A phenylalanine closes the chain of this target, a bacterial HU family DNA-binding protein. It lies at one edge of a site built from helices, strands and loops, where lysines surround a hydrophobic patch. The binder is a 93-residue minibinder. All structures and changes in binding here come from computation, not measurement.

Target sequence: MRTIGKDDLAEGIKDKTGMPFTQAKAAVEEVLDRIKKAMAAGGEVTVRGFGTFSVKETKARAGRNPKTGEAIQIPAGKKVVFKPGKDLKF

Starting binder: REVTLDFDVDKLLNAETGEELAKAIEQAIESAEKEIEQVSNSDAREEAEELLEEAEKAAEEVKKNGPDGLDETLDTGFLALLLIMIVLGAYSS

The predicted pose of the binder on its target:
């Protein structure tokens, strides 16, 4: 199993620090929860040197088909942007 | 280079139906596939494709079972999509 999940992260923390697995997993879950909530609110998550996750919103708006001139509706959307920091490049 | 996905995290947290939730995940997956195609490093592509498979499993499970009681599945899918962006950003060339 090559998938990295919450348990894999927690196990790595336990191996490195000696803390109990349940404590390590709770820490991982808290980090993920904070990232999710920041992104849902349109905020940024920044770890210096590592990178930044941010959110770009596109709102629903009226537009025009430039070829036909016909009015169209452009749907709303959200995009997540990751900008790698200096220390992350390989 | 920045990595951009069509990933609506607000819908991930607030979707009312499994169909709406799966759609949000599927949009992010489709966007990630396009980003993966732009990466020349074969190790980065392989890693990102493995992570994409995990996100695909999450979307399938949500479609079958709906959103209730799938917190672990959703966390796995969310983490996979974040890791894809990290891998692609780190190996951008």
């Amino acid at each position: 199993m090559r998938t990295i999940g919450k348990d894999d992260l927690a196990e790595g923390i336990k191996d490195k620090t000696g803390m109990p697995f349940t404590q390590a997993k709770a820490a991982v879950e808290e980090v993920l929860d904070r990232i999710k909530k920041a992104m849902a609110a349109g905020g940024e998550v920044t770890v210096r040197g590592f990178g930044t996750f941010s959110v770009k919103e596109t709102k629903a708006r009226a537009g025009r088909n430039p070829k036909t001139g016909e009015a169209i509706q452009i749907p709303a959307g959200k995009k997540v942007v990751f900008k790698p920091g200096k220390d992350l490049k390989f | 280079r920045e990595v951009t996905l069509d990933f609506d995290v607000d819908k991930l947290l607030n979707a009312e139906t499994g169909e709406e939730l799966a759609k949000a995940i599927e949009q992010a997956i489709e966007s990630a596939e396009k980003e993966i195609e732009q990466v020349s490093n074969s190790d980065a592509r392989e890693e990102a494709e493995e992570l994409l498979e995990e996100a695909e499993k999450a979307a399938e499970e949500v479609k079958k079972n709906g959103p209730d009681g799938l917190d672990e599945t959703l966390d796995t899918g969310f983490l996979a999509l974040l890791l894809i962006m990290i891998v692609l950003g780190a190996y951008s060339s």

At the outset, the binder's first strand pairs with the backbone of target K78, V80 and F82, while its fourth helix lies across the hydrophobic patch. Each step makes replacements in the running best binder.

## The strand and scattered sites

Binder T4 rests against target K79 and V81, while K34, L51 and S93 have no steady partner. What do T4E, K34R, L51Y and S93Q do together?

Predicted affinity increases, and this becomes the running best. E4 forms salt bridges with target K56 and K79. Q93 meets target P84 and hydrogen-bonds to the G85 backbone, Y51 grazes target T3 and I4, and R34 stays free. The added contacts plausibly help, though none can be credited alone.

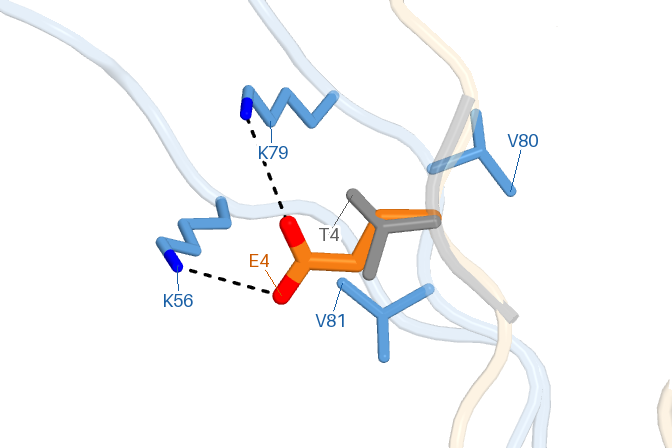
T4E beside target K56, K79, V80 and V81, with the old side chain gray, the new orange and target residues blue. Dashes in these pictures mark polar contacts in a single prediction; the discussion ignores those that don't recur across predictions.

## Two aspartates

Binder D6 pairs with target K79, and D75 with K6 and K36. Binder R1 brushes target F82 and P84, and L83 touches I4. How do R1P, D6S, D75E and L83V fare?

The variant is far less likely to bind, by the model, and has no reliable pose. Serine removes a charge and glutamate shifts one, so disrupted lysine pairing is one possible cause.

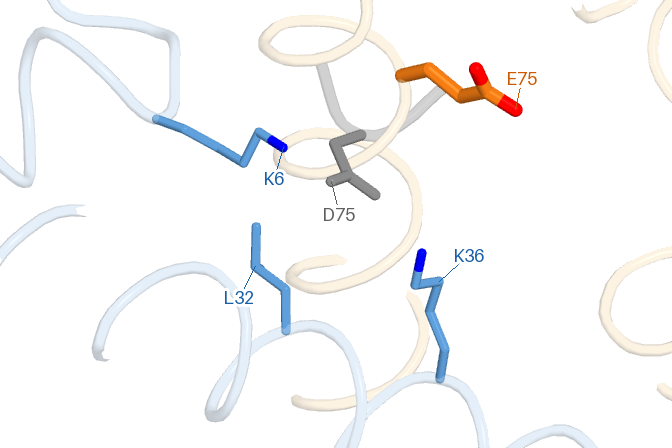
D75E near target K6, L32 and K36, overlaid on the earlier pose.

## The first helix

Binder V9 sits against target K36, M39 and A40. What happens with V9A?

Predicted affinity hardly moves, so valine stays. Alanine keeps only target M39, while binder L82 shifts from M39 to I35. The extra bulk seems dispensable.

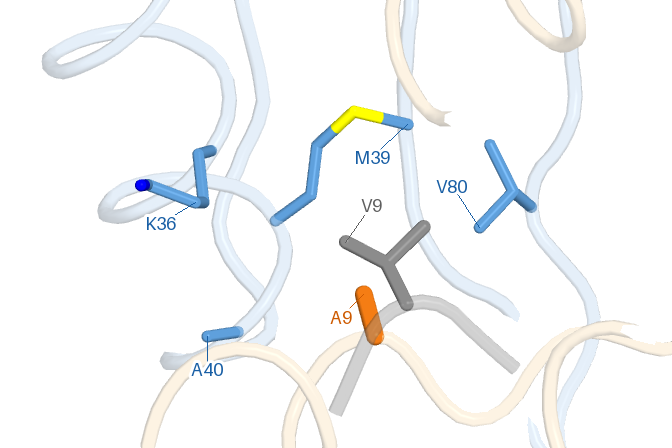
V9A with target K36, M39, A40 and V80.

## Charge along the strand

Binder E4 and D6 share target K79, and E4 also reaches K56. Binder L82 contacts target M39 and F53, and Y91 skims F90. What follows from E4K, D6S, L82A and Y91I?

Predicted affinity decreases sharply, and no dependable pose emerges. A lysine facing lysines may be repelled, and alanine may leave a cavity, but these effects cannot be separated.

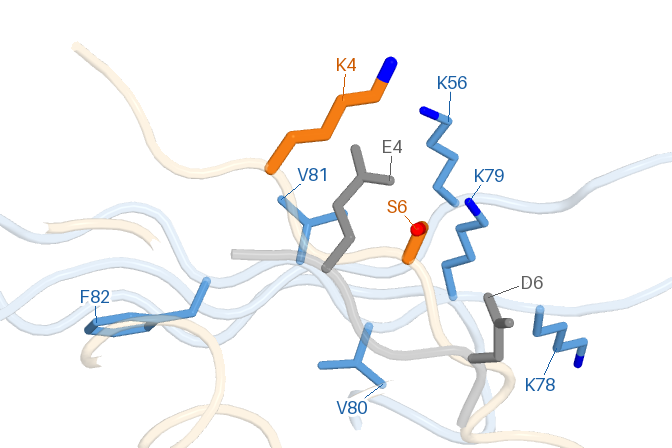
E4K and D6S near target K56 and K78 to F82, overlaid on the earlier pose.

## The hydrophobic face

Binder F78 covers target I35, K36 and M39; L82 covers M39 and F53; M85 covers F53, V80 and F82. Outside this cluster, binder E2 touches target V81 and K83. How does the site take E2T, F78W, L82Y and M85L?

By the model, binding becomes much less likely, with no trustworthy placement. Two larger rings and a branched side chain may crowd the patch.

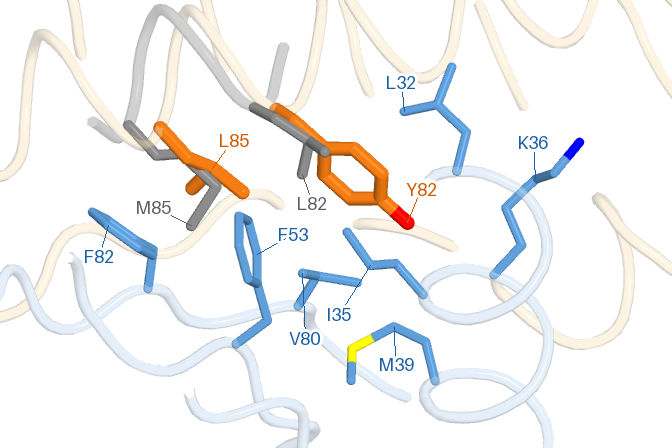
L82Y and M85L among target L32, I35, K36, M39, F53, V80 and F82.

## Around the rim

Binder D10 touches target A40, E50 grazes R2, and D71 and G77 lack steady partners. What comes of D10E, E50L, D71K and G77A?

Predicted affinity increases, and all four are carried forward. The longer E10 forms a salt bridge with target K78, and K71 pairs with target D33 despite nearby K36. L50 skims target M1 and T3, while A77 makes no steady contact. Binder Y51 and E54 gain hydrogen bonds to the target's I4 backbone and T3. Better charge matching may contribute, as may alanine's preference for helices.

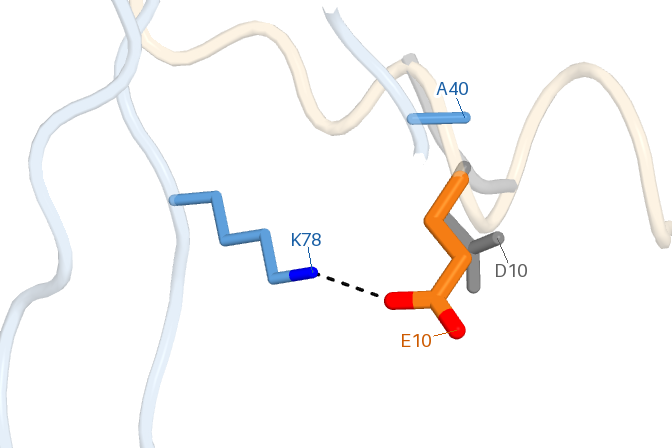
D10E beside target A40 and K78.

## Three glutamates and a leucine

Binder E47 touches target M1, E54 hydrogen-bonds to T3, E72 pairs with K6 and K25, and L82 meets M39 and F53. Where do E47S, E54W, E72R and L82F lead?

Predicted affinity decreases. S47 bonds to the target's R2 backbone, W54 lies on target T3 and G5, and F82 reaches target L32, I35, K36 and F53. But R72 has no steady partner, and binder F7 loses its backbone bond to target K78. Those losses may outweigh the wider packing.

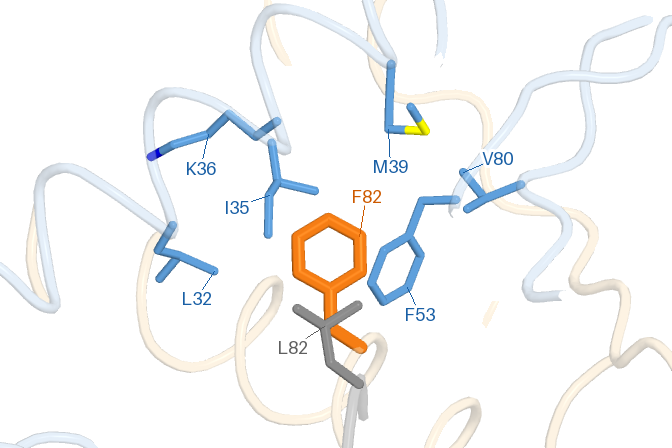
L82F among target L32, I35, K36, M39, F53 and V80.

## Between two lysines

Binder D75 bridges target K6 and K36, close to acidic E29 and D33. Binder D8, E54 and V87 contact target K78, T3 and F90, respectively. What is the effect of D8S, E54Y, D75R and V87Y?

The model finds binding far less likely and settles on no clear pose. Arginine might suit the nearby acids, but it also faces two lysines, a possible source of trouble.

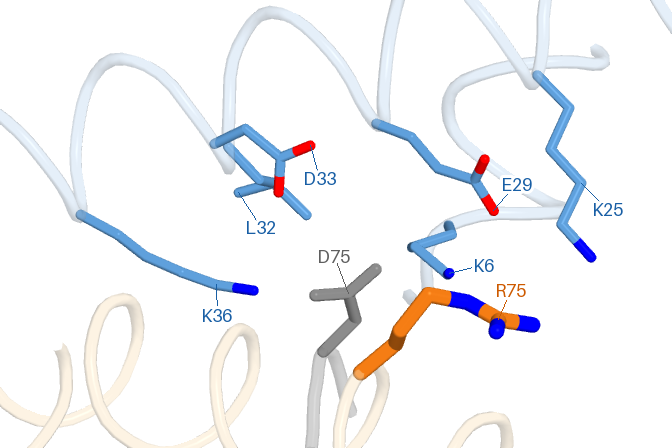
D75R near target K6, K25, E29, L32, D33 and K36, overlaid on the earlier pose.

## Revisiting four positions

Binder E4 pairs with target K56 and K79, and K71 with D33. Binder L50 grazes target M1 and T3, and Y51 lies on T3 and I4. What if E4T, L50E, Y51L and K71D restore the starting residues?

Predicted affinity decreases. The salt bridges at binder positions 4 and 71 vanish, E50 touches target M1, and L51 only brushes T3, losing the hydrogen bond to the I4 backbone. The four outgoing residues appear useful as a group.

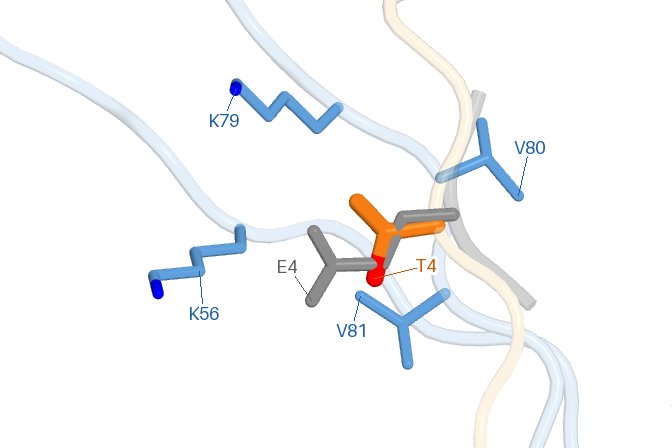
E4T beside target K56, K79, V80 and V81.

## Just past the strand

Binder F7 rests on target V80 and makes a backbone hydrogen bond with K78. What does F7L do?

Predicted affinity is about the same, and F7 is retained. Leucine keeps V80, though the backbone bond and a few contacts elsewhere drop away. A ring seems unnecessary for covering this valine.

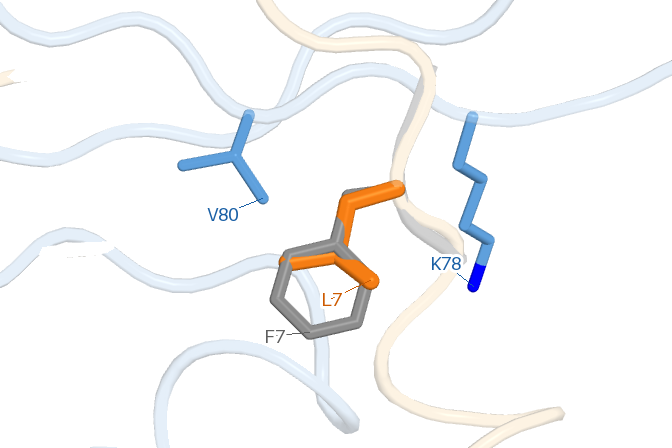
F7L beside target K78 and V80.

## Two rings and the strand

Binder F78 lies on target L32, I35, K36 and M39, and Y51 on T3 and I4. Binder V3 pairs with the target's F82 backbone, and D8 touches K78. How do V3A, D8P, Y51F and F78H turn out?

Predicted affinity decreases steeply, leaving no credible pose. Histidine may be too polar for this patch, and proline may distort the loop after the strand.

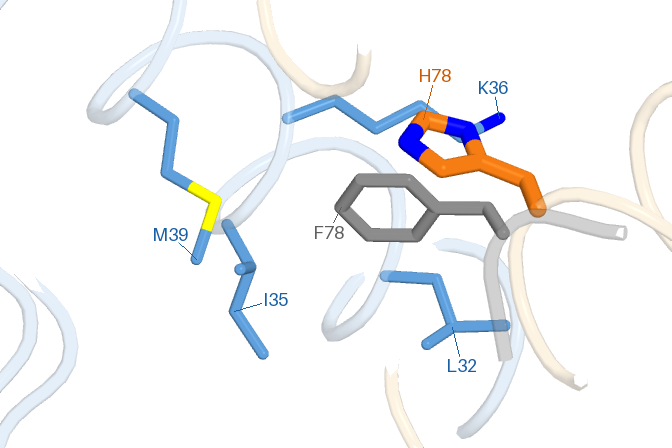
F78H near target L32, I35, K36 and M39, overlaid on the earlier pose.

## The end of the helix

Binder A90 leans on target L88 and F90. What does A90G bring?

The design is more likely to bind, by the model, and becomes the running best. G90 trades that packing for a backbone hydrogen bond with target F90, which binder V87 no longer touches. Glycine's flexibility may ease this close approach.

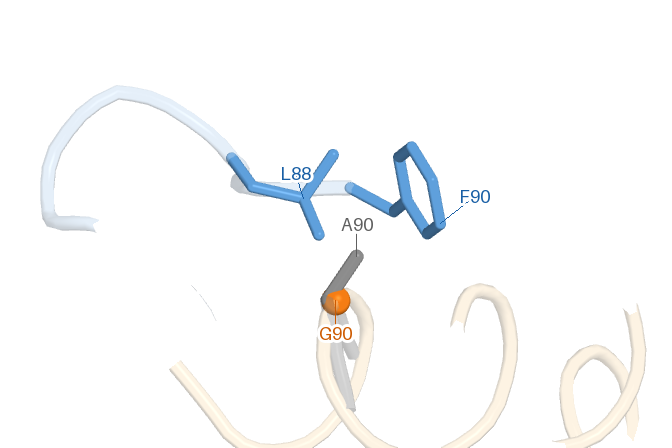
A90G beside target L88 and F90.

## The first residue

Binder R1 makes only glancing contact with target F82 and P84. Does R1S matter?

Predicted affinity increases, and serine is kept. It grazes the same two residues, so the contacts offer no explanation. Removing positive charge near a lysine-rich surface might help.

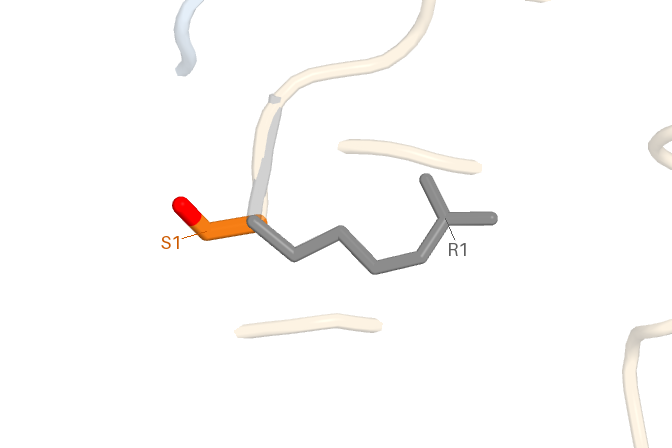
R1S, with no target residue close enough to draw.

## Position 7 again

Binder F7 still contacts target V80 and the K78 backbone. With G90 and S1 in place, how does F7L fare?

There is little change in predicted affinity, and the running best stands. Leucine again holds V80 without the backbone bond, suggesting that either hydrophobic side chain serves.

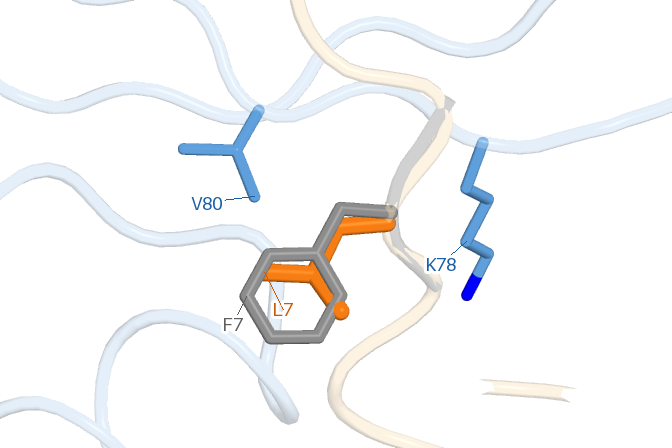
F7L with target K78 and V80.

## Along the helix to the tail

Binder E72 pairs with target K6 and K25, F78 covers I35, K36 and M39, and L83 grazes I4. Binder Q93 touches target P84 and K89 and bonds to the G85 and L88 backbone. What results from E72Y, F78L, L83M and Q93K?

A large decrease in predicted affinity follows. Y72 only skims target K6, L78 keeps just K36, and M83 and K93 have no steady partners. Losing salt bridges, packing and hydrogen bonds together probably accounts for it.

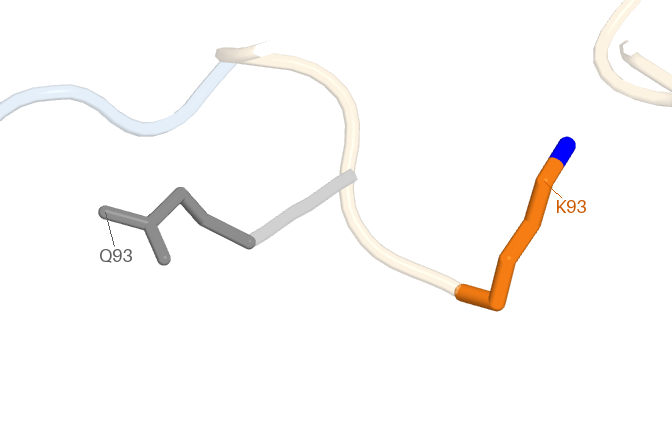
Q93K, with the old binder overlaid on the new pose and no target residue close enough to draw.

## Acids and packing

Binder E10 pairs with target K78, and E72 with K6 and K25. Binder F7 covers target V80, and L82 covers M39 and F53. What about F7H, E10V, E72D and L82A?

This variant is much less likely to bind, by the model, and its placement is uncertain. Valine cannot form a salt bridge, aspartate may fall short of the lysines, and the other replacements reduce hydrophobic cover.

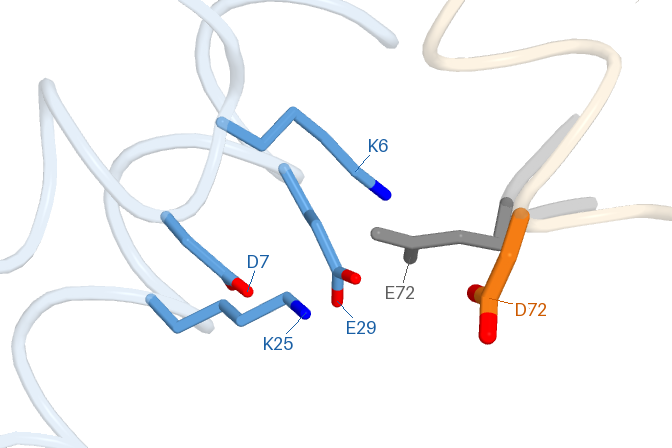
E72D near target K6, D7, K25 and E29, overlaid on the earlier pose.

## A threonine in the helix

Binder T76 has no steady target contact. What does T76N change?

Predicted affinity stays roughly level, so T76 remains. Asparagine hydrogen-bonds to the target's K6 backbone, but binder L79 loses contact with K6. The two may offset each other.

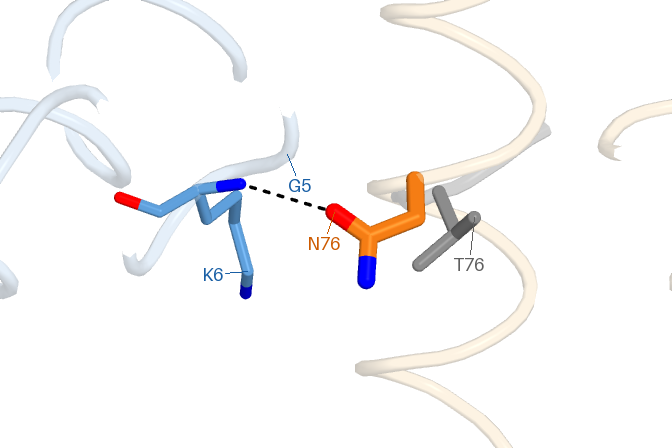
T76N beside target G5 and K6.

## Leucines and the strand's flanks

Binder L79 sits on target G5, K6 and L9, and L82 on M39 and F53. Binder E2 touches target V81 and K83, and F7 bonds to the K78 backbone. How do E2I, F7P, L79V and L82P play out?

Predicted affinity decreases greatly, and no convincing pose is found. Proline lacks a backbone amide hydrogen, so it could disrupt both the strand pairing and the helix.

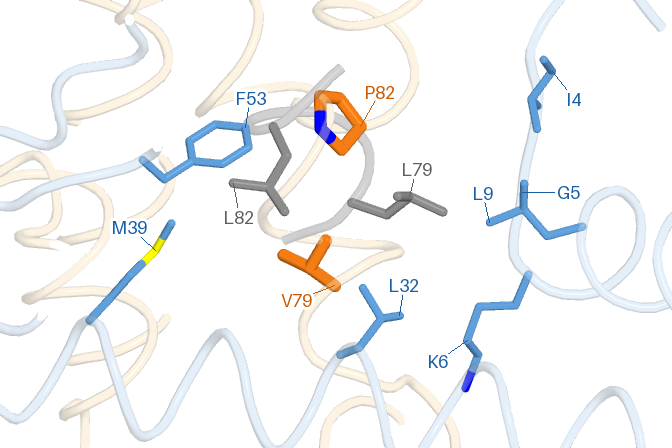
L79V and L82P near target I4, G5, K6, L9, L32, M39 and F53, overlaid on the earlier pose.

## Position 4

Binder E4 forms salt bridges with target K56 and K79 and touches V81. What does E4Y do by itself?

Predicted affinity is essentially unchanged, and E4 stays. Tyrosine keeps only V81. Those salt bridges therefore seem replaceable, perhaps because exposed ion pairs add little or the ring's packing compensates.

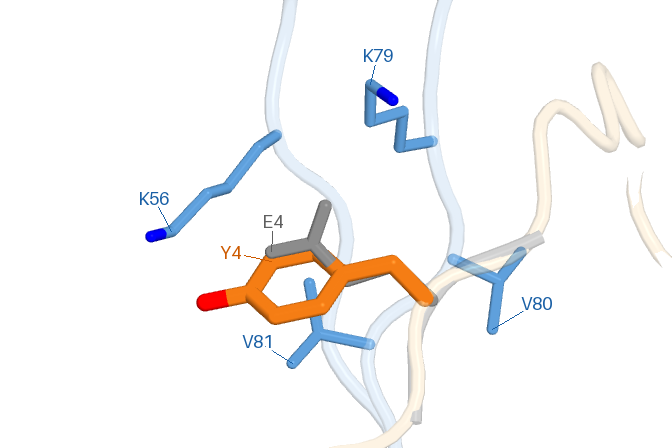
E4Y beside target K56, K79, V80 and V81.

## What the target wants

The best design carries T4E, K34R, L51Y, S93Q, D10E, E50L, D71K, G77A, A90G and R1S. Its predicted affinity is far above the start's, and its modelled interface is confident.

Best binder: SEVELDFDVEKLLNAETGEELAKAIEQAIESAEREIEQVSNSDAREEAELYLEEAEKAAEEVKKNGPDGLKETLDTAFLALLLIMIVLGGYSQ

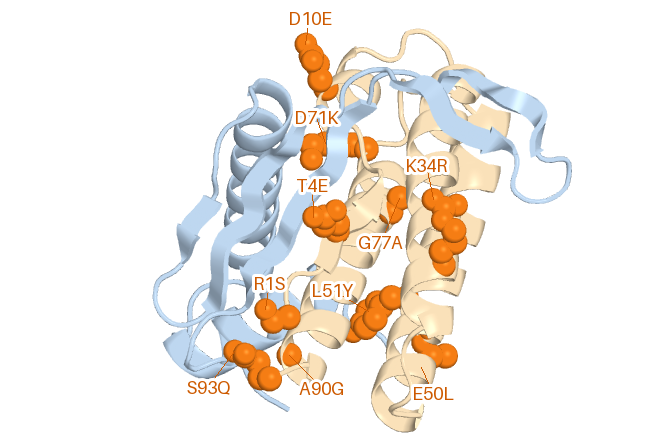
The final complex, target pale blue and binder pale orange, with side chains that differ from the start as orange spheres.

The predictions favor a strand that pairs binder V3 and L5 with target F82 and V80, beside a helix whose F78, L79, L82, M85 and I86 cover the hydrophobic patch around target M39 and F53. Around this core, they favor acids at binder 6, 10, 72 and 75 facing target lysines, K71 facing target D33, and Y51 and Q93 bonding to the target's backbone. These preferences rest on contacts and grouped replacements.

Single replacements support glycine at binder 90 and serine at 1, and show tolerance for tyrosine at 4, leucine at 7, alanine at 9 and asparagine at 76. With less certainty about individual causes, the predictions argue against positive charge opposite the target's lysines, proline just past the strand or within the helix, and resized or polar side chains in the hydrophobic core.